Biochemist: An isoleucine on one strand of our target sits in a cluster of hydrophobic nanobody side chains. The target is an ArsR family transcriptional regulator from Thermoprotei.

Its sequence is: MVLKISKSNILKIILDELEEAGGAMRDKDLFEILRRDIPDLSMKEFIRYLLILEFNGCIDVSTIGENLRAVNLIKKCQEKEESSSEEES

The starting nanobody is: QVQLQESGGGLVQPGGSLRLSCAASGRTYGIILMSWFRQAPGKEREFVAVAFIAFPVQFYADSVQGRFTVSRDDAKNTVYLQMNSLKPEDTAVYYCAINVRRSYGEEEMYWGQGTQVTVSS

Structure prediction before any mutation:
């Protein structure tokens, strides 16, 4: 039986994995970790999730080499979460 | 805009060590990562190592993992590559690169001129 993990849960997993790794990971390493929980995750779907997080200001994606991209957290997304829990207005 | 100057290359015997330096000058605000690449004769340029400015995180190519160490001196805008246990396969021109982000979505990459490393008995 294959369970489909919701989009919002996958985005949270990505952010949590980045935090555990010290704030940055190679895209390939992050993809492999996600595939452990989501065996049918395609690279195209993974790239779409990264784009969503980047658009929302939660991560940066840097192209370093032909086959190397790095993904890193940015404080904007974390600061928003902290502000929401304490003060929203 | 930004100029990169590598130094520290040379000729060394197998098993030896070298330390490369790369100093950034000019408009250096916004550097987010500094990296090393190498290009052996007849081969494509390949990634070696990267260090992030804001995170204590480094990545290495599998071929150099455990032998090479990347580090930085932020006061000098300089990245270093300590190369230990050198092998003939490490012979290449080594290039420094930086990624600079001035504003969201605007990331630029700058390259040094390269420094030759030759590992030969």
């Amino acid at each position: 039986m294959v369970l489909k993990i919701s989009k919002s849960n996958i985005l949270k997993i990505i952010l949590d994995e980045l935090e555990e790794a010290g704030g940055a990971m190679r895209d390939k390493d992050l993809f492999e970790i996600l595939r452990r929980d989501i065996p049918d995750l395609s690279m195209k779907e993974f790239i779409r999730y990264l784009l969503i997080l980047e658009f929302n200001g939660c991560i940066d994606v840097s192209t370093i080499g032909e086959n190397l991209r790095a993904v890193n957290l940015i404080k904007k997304c974390q600061e928003k979460e902290e502000s929401s829990s304490e003060e929203e207005s | 805009q930004v100029q990169l100057q590598e130094s520290g290359g040379g000729l060394v015997q197998p098993g030896g060590s070298l330390r490369l330096s790369c100093a950034a000058s000019g408009r250096t605000y916004g550097i987010i990562l500094m990296s090393w690449f190498r290009q052996a004769p007849g081969k494509e340029r390949e990634f070696v190592a990267v260090a992030f400015i804001a995170f204590p995180v480094q990545f290495y190519a599998d071929s150099v993992q455990g032998r090479f160490t990347v580090s930085r001196d932020d006061a000098k805008n300089t990245v270093y590559l300590q190369m230990n246990s050198l092998k003939p396969e490490d012979t290449a021109v080594y290039y420094c690169a930086i990624n600079v982000r001035r504003s969201y979505g605007e990331e630029e990459m700058y390259w040094g001129q390269g420094t030759q490393v030759t590992v030969s008995s």

How do they meet?

Structural biologist: Every structure and outcome here is computed, and none has been checked by experiment. Numbering runs sequentially along each chain, without an antibody scheme. That isoleucine is target Ile64, surrounded by binder Leu33, Phe37, Phe47, Val50 and Met109. CDR2 covers the target's Gly22 to Arg26 stretch, while CDR3 follows the strand from Asp60 to Thr63. Each step starts from the incumbent, the best design so far.

Biochemist: What happens with leucine 33 to glycine and asparagine 99 to threonine?

Structural biologist: Predicted affinity falls sharply. Leu33 in CDR1 rests against target Ile64, and Asn99 in CDR3 hydrogen-bonds to the backbone of target Thr63. The variant has no reliable placement. Glycine removes a hydrophobic side chain and threonine shortens a polar one, so either could be responsible.

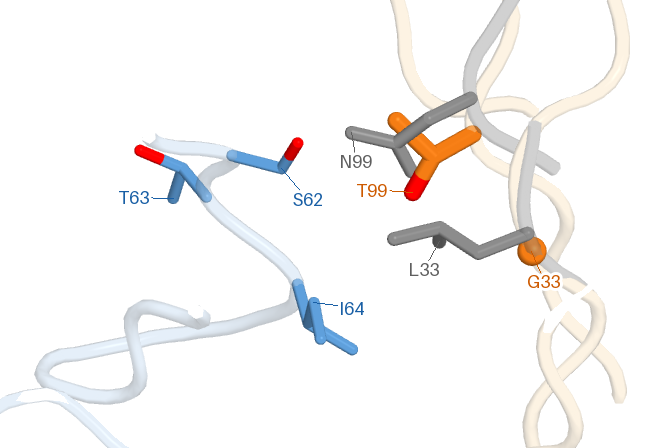
Leucine 33 to glycine and asparagine 99 to threonine, with old side chains gray, new ones orange, and target Ser62, Thr63 and Ile64 blue. Only one of the repeated predictions is pictured each time, with dashes for its possible hydrogen bonds; the text counts only contacts that most of the models share.

Biochemist: And phenylalanine 52 to glutamate, phenylalanine 55 to leucine and arginine 101 to lysine?

Structural biologist: Together they are predicted to be very damaging. In CDR2, Phe52 covers target Ala24 and Ala70, and Phe55 meets target Gly23, Asn72 and Leu73. CDR3's Arg101 forms a salt bridge with target Asp60. No convincing complex emerges. A charge facing alanines may be costly, but that mutation is not isolated.

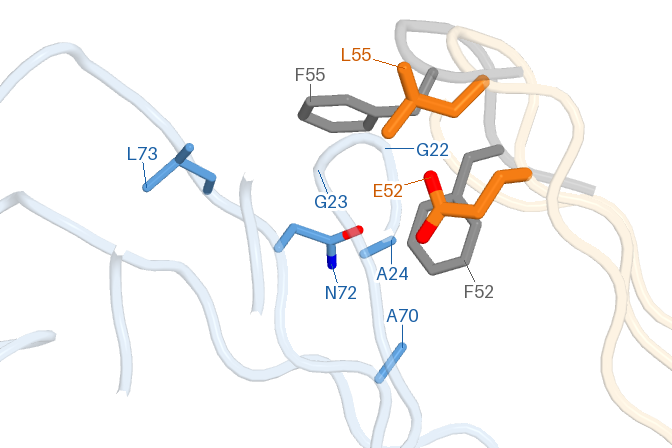
Phenylalanine 52 to glutamate and phenylalanine 55 to leucine, near target Gly23, Ala24, Ala70 and Leu73.

Biochemist: What about asparagine 99 to arginine alone?

Structural biologist: This is expected to be a much weaker binder. A long, charged side chain replaces the small amide bonded to target Thr63, and the docking becomes uncertain. Arginine may fit poorly among these particular neighbours.

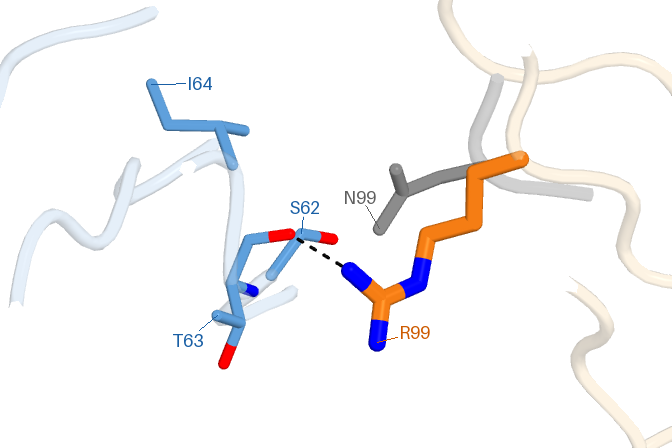
Asparagine 99 to arginine, beside target Ser62, Thr63 and Ile64.

Biochemist: And asparagine 99 to glutamine?

Structural biologist: Predicted affinity falls, though less steeply, and no dependable pose is found. Glutamine keeps the amide, but its extra carbon may misalign it with the backbone of target Thr63.

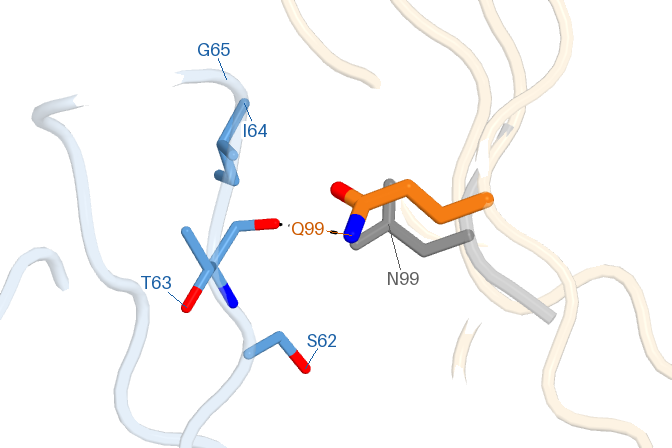
Asparagine 99 to glutamine, alongside target Ser62 through Gly65.

Biochemist: How does methionine 109 to aspartate fare, in CDR3?

Structural biologist: It is predicted to be very harmful, so the starting design remains the incumbent. Met109 leans on target Ile64, whereas the variant cannot be placed with confidence. A carboxylate is probably costly to strip of water beside that hydrocarbon.

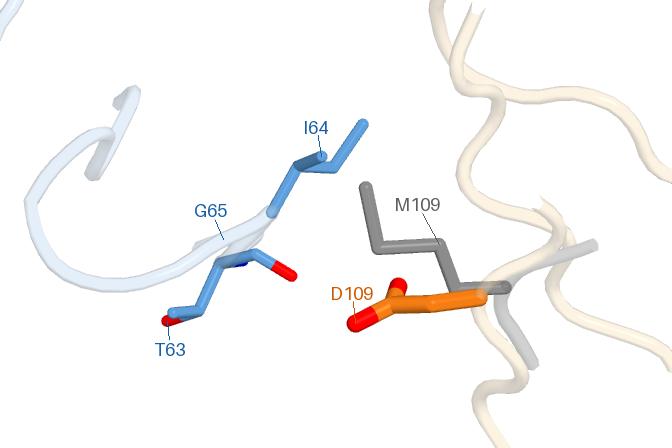
Methionine 109 to aspartate, near target Thr63, Ile64 and Gly65.

Biochemist: What of leucine 33 to phenylalanine, asparagine 99 to arginine and glutamate 107 to glutamine?

Structural biologist: The modelled interface improves, and all three enter the incumbent. Phe33 reaches target Ser62 as well as Ile64, and Arg99 keeps the bond to target Thr63. In CDR3, Gln107 retains glutamate's hydrogen bond to target Ser62 and adds one to the Val61 backbone, plausibly because an amide can donate as well as accept. The backbone of binder Tyr60 gains a bond to target Arg26, while some CDR2 packing is lost. Arginine alone is predicted to be damaging, so its surroundings evidently matter, but no single mutation can take the credit.

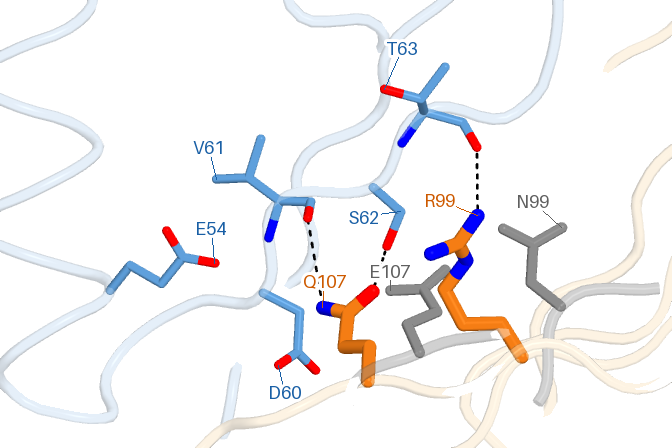
Glutamate 107 to glutamine and asparagine 99 to arginine, with target Val61, Ser62 and Thr63.

Biochemist: What does valine 57 to threonine do, in CDR2?

Structural biologist: Predicted affinity falls steeply. Val57 nestles against target Gly22 and Ala24, and the variant finds no trustworthy pose. The two side chains have similar shapes, which suggests that this spot disfavors a hydroxyl in place of a methyl.

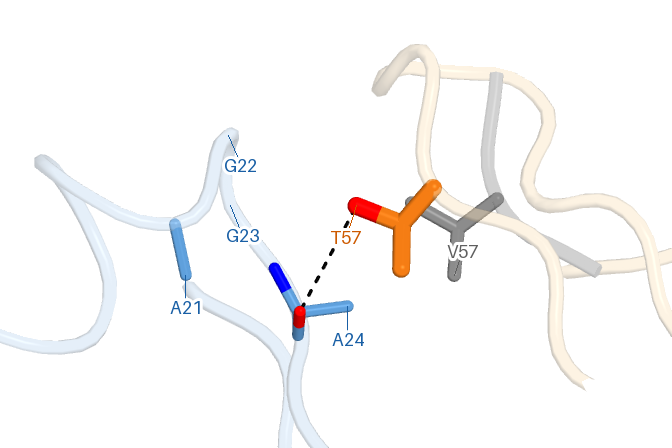
Valine 57 to threonine, beside target Ala21 through Ala24.

Biochemist: And isoleucine 32 to leucine with glutamine 107 to aspartate?

Structural biologist: The pair is predicted to be highly damaging. In the incumbent, CDR1's Ile32 touches target Asp60, and Gln107 bonds to target Val61 and Ser62. The new contacts are uncertain. Aspartate is shorter, cannot donate a hydrogen bond and may be repelled by target Glu54 and Asp60, though leucine could also contribute.

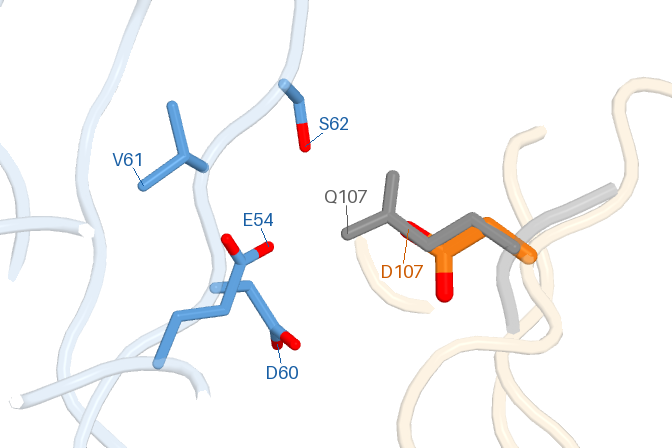
Glutamine 107 to aspartate, overlaid on the incumbent's pose near target Glu54, Asp60, Val61 and Ser62.

Biochemist: What comes of tyrosine 29 to aspartate and phenylalanine 55 to asparagine?

Structural biologist: Predicted affinity rises greatly, and both are carried forward. Binder Phe55 lies against target Gly22, Gly23 and Leu73. Asn55 still touches Gly23, but also hydrogen-bonds to the target's Gly23 and Leu73 backbones and to Asn72. Binder Tyr104 gains packing against target Gly57 and Ile74. An amide satisfying exposed backbone is an attractive explanation, since CDR1 position 29 has no lasting contact before or after, but the two mutations are not separated.

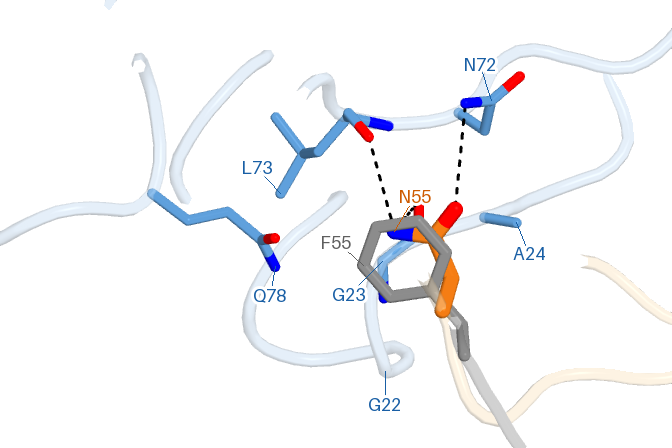
Phenylalanine 55 to asparagine, with target Gly23, Asn72 and Leu73.

Biochemist: How about methionine 109 to glutamine?

Structural biologist: It is predicted to be helpful and joins the incumbent. By now Met109 has no persistent target contact, and neither does Gln109. Binder Asn55 even loses its bond to target Asn72, so the contacts do not explain the gain.

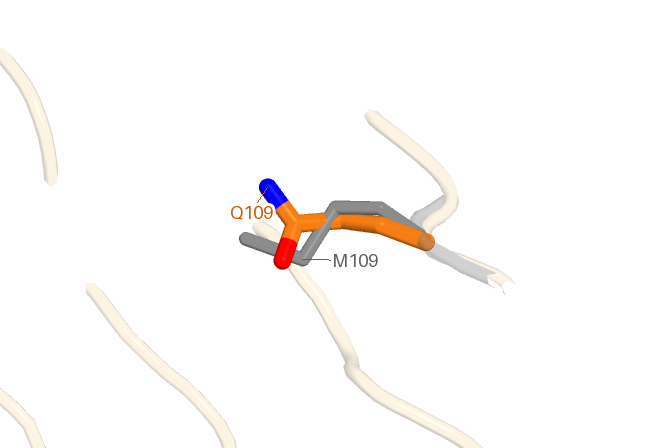
Methionine 109 to glutamine, with no target residue near enough to draw.

Biochemist: And asparagine 55 to methionine with phenylalanine 59 to alanine?

Structural biologist: That variant is expected to be a far weaker binder, with no credible docking. Methionine cannot reproduce Asn55's bonds to target Gly23 and Leu73, and alanine lacks the CDR2 ring that lies on target Met25 and Arg26. Either loss might suffice.

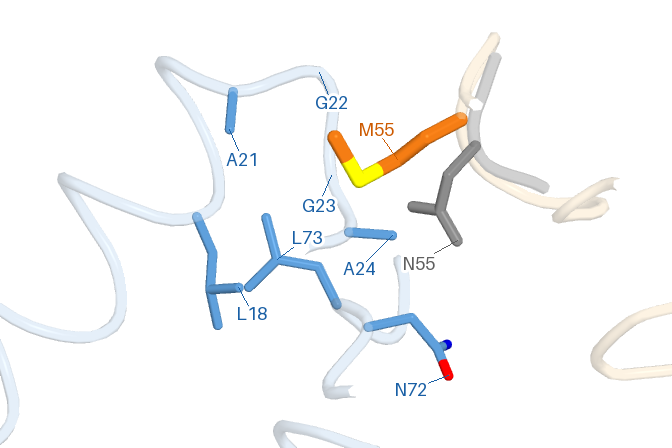
Asparagine 55 to methionine, superimposed on the incumbent's pose near target Gly23, Asn72 and Leu73.

Biochemist: What about phenylalanine 33 to valine, asparagine 55 to histidine and arginine 101 to histidine?

Structural biologist: Predicted affinity falls a long way. In the incumbent, Phe33 covers target Ser62 and Ile64, Asn55 bonds to target backbone, and Arg101 pairs with target Asp60 while touching Ile74. The variant's placement is unresolved. Less bulk, altered bonding geometry and a mostly neutral histidine replacing arginine could each matter.

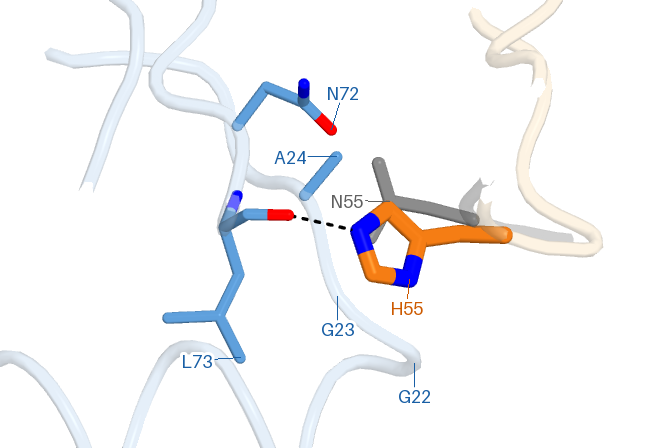
Asparagine 55 to histidine, beside target Gly23, Asn72 and Leu73.

Biochemist: What follows from isoleucine 32 to threonine and tyrosine 104 to valine?

Structural biologist: The modelled interface deteriorates markedly. Thr32 loses isoleucine's contact with target Asp60. CDR3's Tyr104 spans the target's Phe55, Gly57 and Ile74 and hydrogen-bonds to its Lys76, whereas valine keeps only target Phe55. Bonds to the target's Leu73 and Val61 backbones also disappear, despite some new CDR2 packing. Valine seems too short for this patch, although threonine may share the blame.

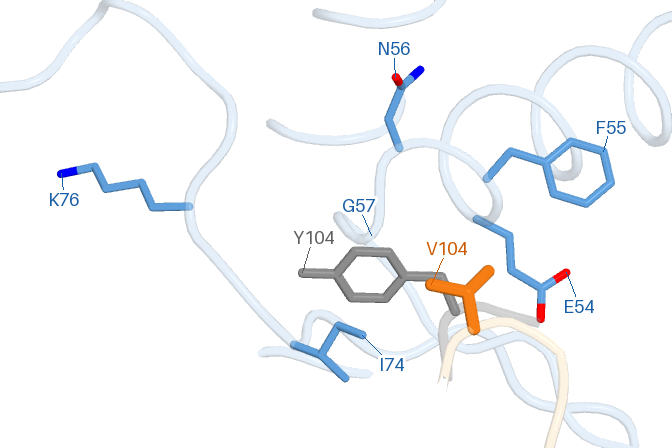
Tyrosine 104 to valine, with target Phe55, Gly57, Ile74 and Lys76.

Biochemist: And proline 56 to threonine, in CDR2?

Structural biologist: It is predicted to be tolerated, with no clear gain, so the incumbent stays. Pro56 only grazes target Gly22, and threonine makes no stable contact. Hydrogen bonds to target Leu73 and Arg26 drop out, while binder Phe59 picks up target Leu68, perhaps compensating.

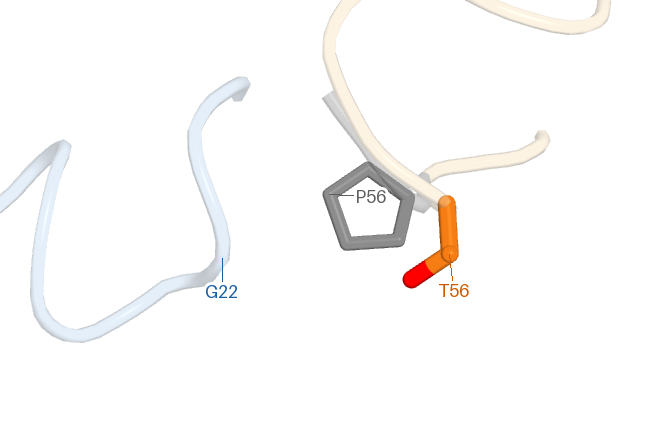
Proline 56 to threonine, near target Gly22.

Biochemist: How does arginine 99 to leucine turn out?

Structural biologist: The modelled interface deteriorates. Leucine's side chain cannot make arginine's hydrogen bond to target Thr63 and merely brushes Ser62. Binder Tyr104 also loses contact with target Phe55. This stretch of backbone appears to prefer a polar partner.

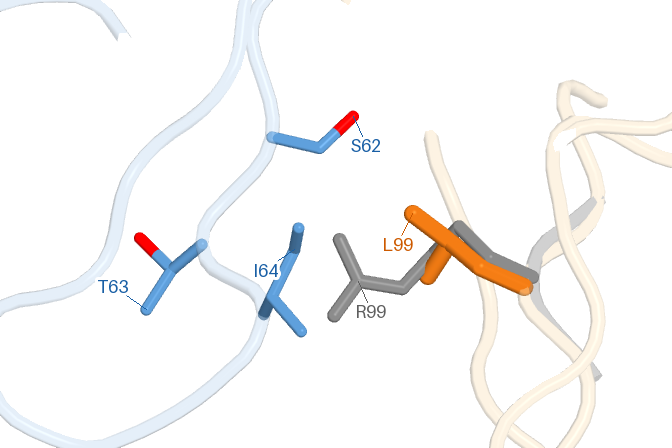
Arginine 99 to leucine, beside target Ser62, Thr63 and Ile64.

Biochemist: What of isoleucine 32 to tyrosine and phenylalanine 59 to tyrosine?

Structural biologist: This step is predicted to be severely harmful. Ile32 sits against target Asp60, and Phe59 against target Met25 and Arg26, but the variant yields no reliable complex. Either the larger ring at 32 or the added hydroxyl at 59 may crowd the interface.

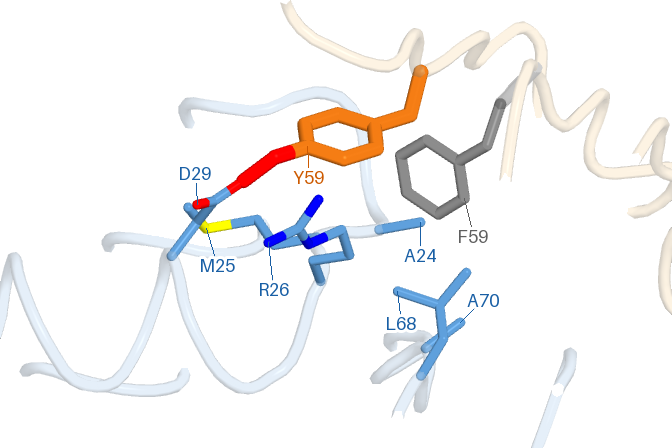
Phenylalanine 59 to tyrosine, with target Met25, Arg26, Asp29 and Leu68.

Biochemist: And proline 56 to valine?

Structural biologist: Predicted affinity is essentially unchanged, and proline stays. Valine skims target Gly22 just as proline does, though binder Asn55 loses its bond to target Leu73. Both replacements suggest a peripheral position.

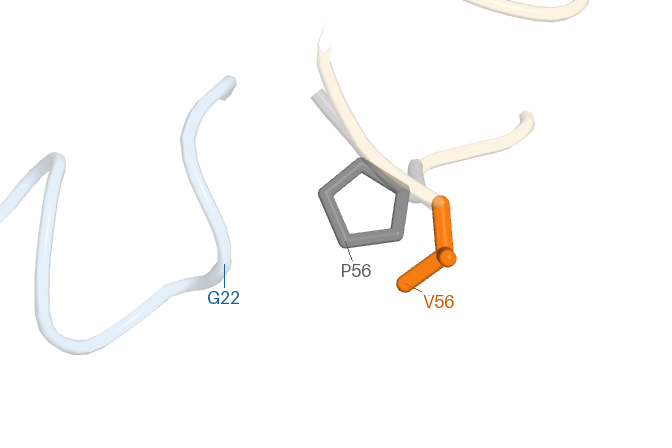
Proline 56 to valine, near target Gly22.

Biochemist: Which design comes out best overall?

Structural biologist: The present incumbent, expected to be a much stronger binder than the start, with a confidently modelled interface. It carries tyrosine 29 to aspartate, leucine 33 to phenylalanine, phenylalanine 55 to asparagine, asparagine 99 to arginine, glutamate 107 to glutamine and methionine 109 to glutamine.

Its sequence is: QVQLQESGGGLVQPGGSLRLSCAASGRTDGIIFMSWFRQAPGKEREFVAVAFIANPVQFYADSVQGRFTVSRDDAKNTVYLQMNSLKPEDTAVYYCAIRVRRSYGEQEQYWGQGTQVTVSS

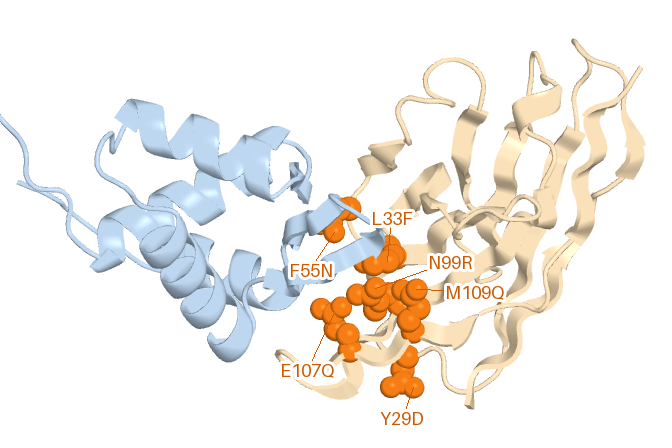
The whole final complex, with the target pale blue, the binder pale orange and side chains that differ from the start as orange spheres.

Biochemist: So what does this target want from a binder?

Structural biologist: The predictions favor hydrophobic cover for target Ile64, here from binder Phe33, Phe37, Phe47 and Val50. They also favor nonpolar binder Phe52, Val57 and Phe59 over target Gly22 to Arg26, although only valine's role is isolated.

Around that packing, they favor polar side chains that reach the target's backbone: binder Asn55 to Gly23 and Leu73, Gln107 to Val61, and Arg99 to Thr63, with arginine succeeding here only alongside Phe33 and Gln107. Binder Ile32 and the positive Arg101 attend to target Asp60, while Tyr104 offers a broad ring and a hydroxyl for the patch around target Ile74 and Lys76.

Binder position 56 looks permissive. The predictions argue against a hydroxyl at 57, leucine at 99, and an acid at 109 while it adjoins target Ile64. Less directly, because the mutations come in groups, they discourage acids at 52 and 107, replacing Ile32, Asn55 or Arg101, and shrinking the rings at 33, 59 and 104.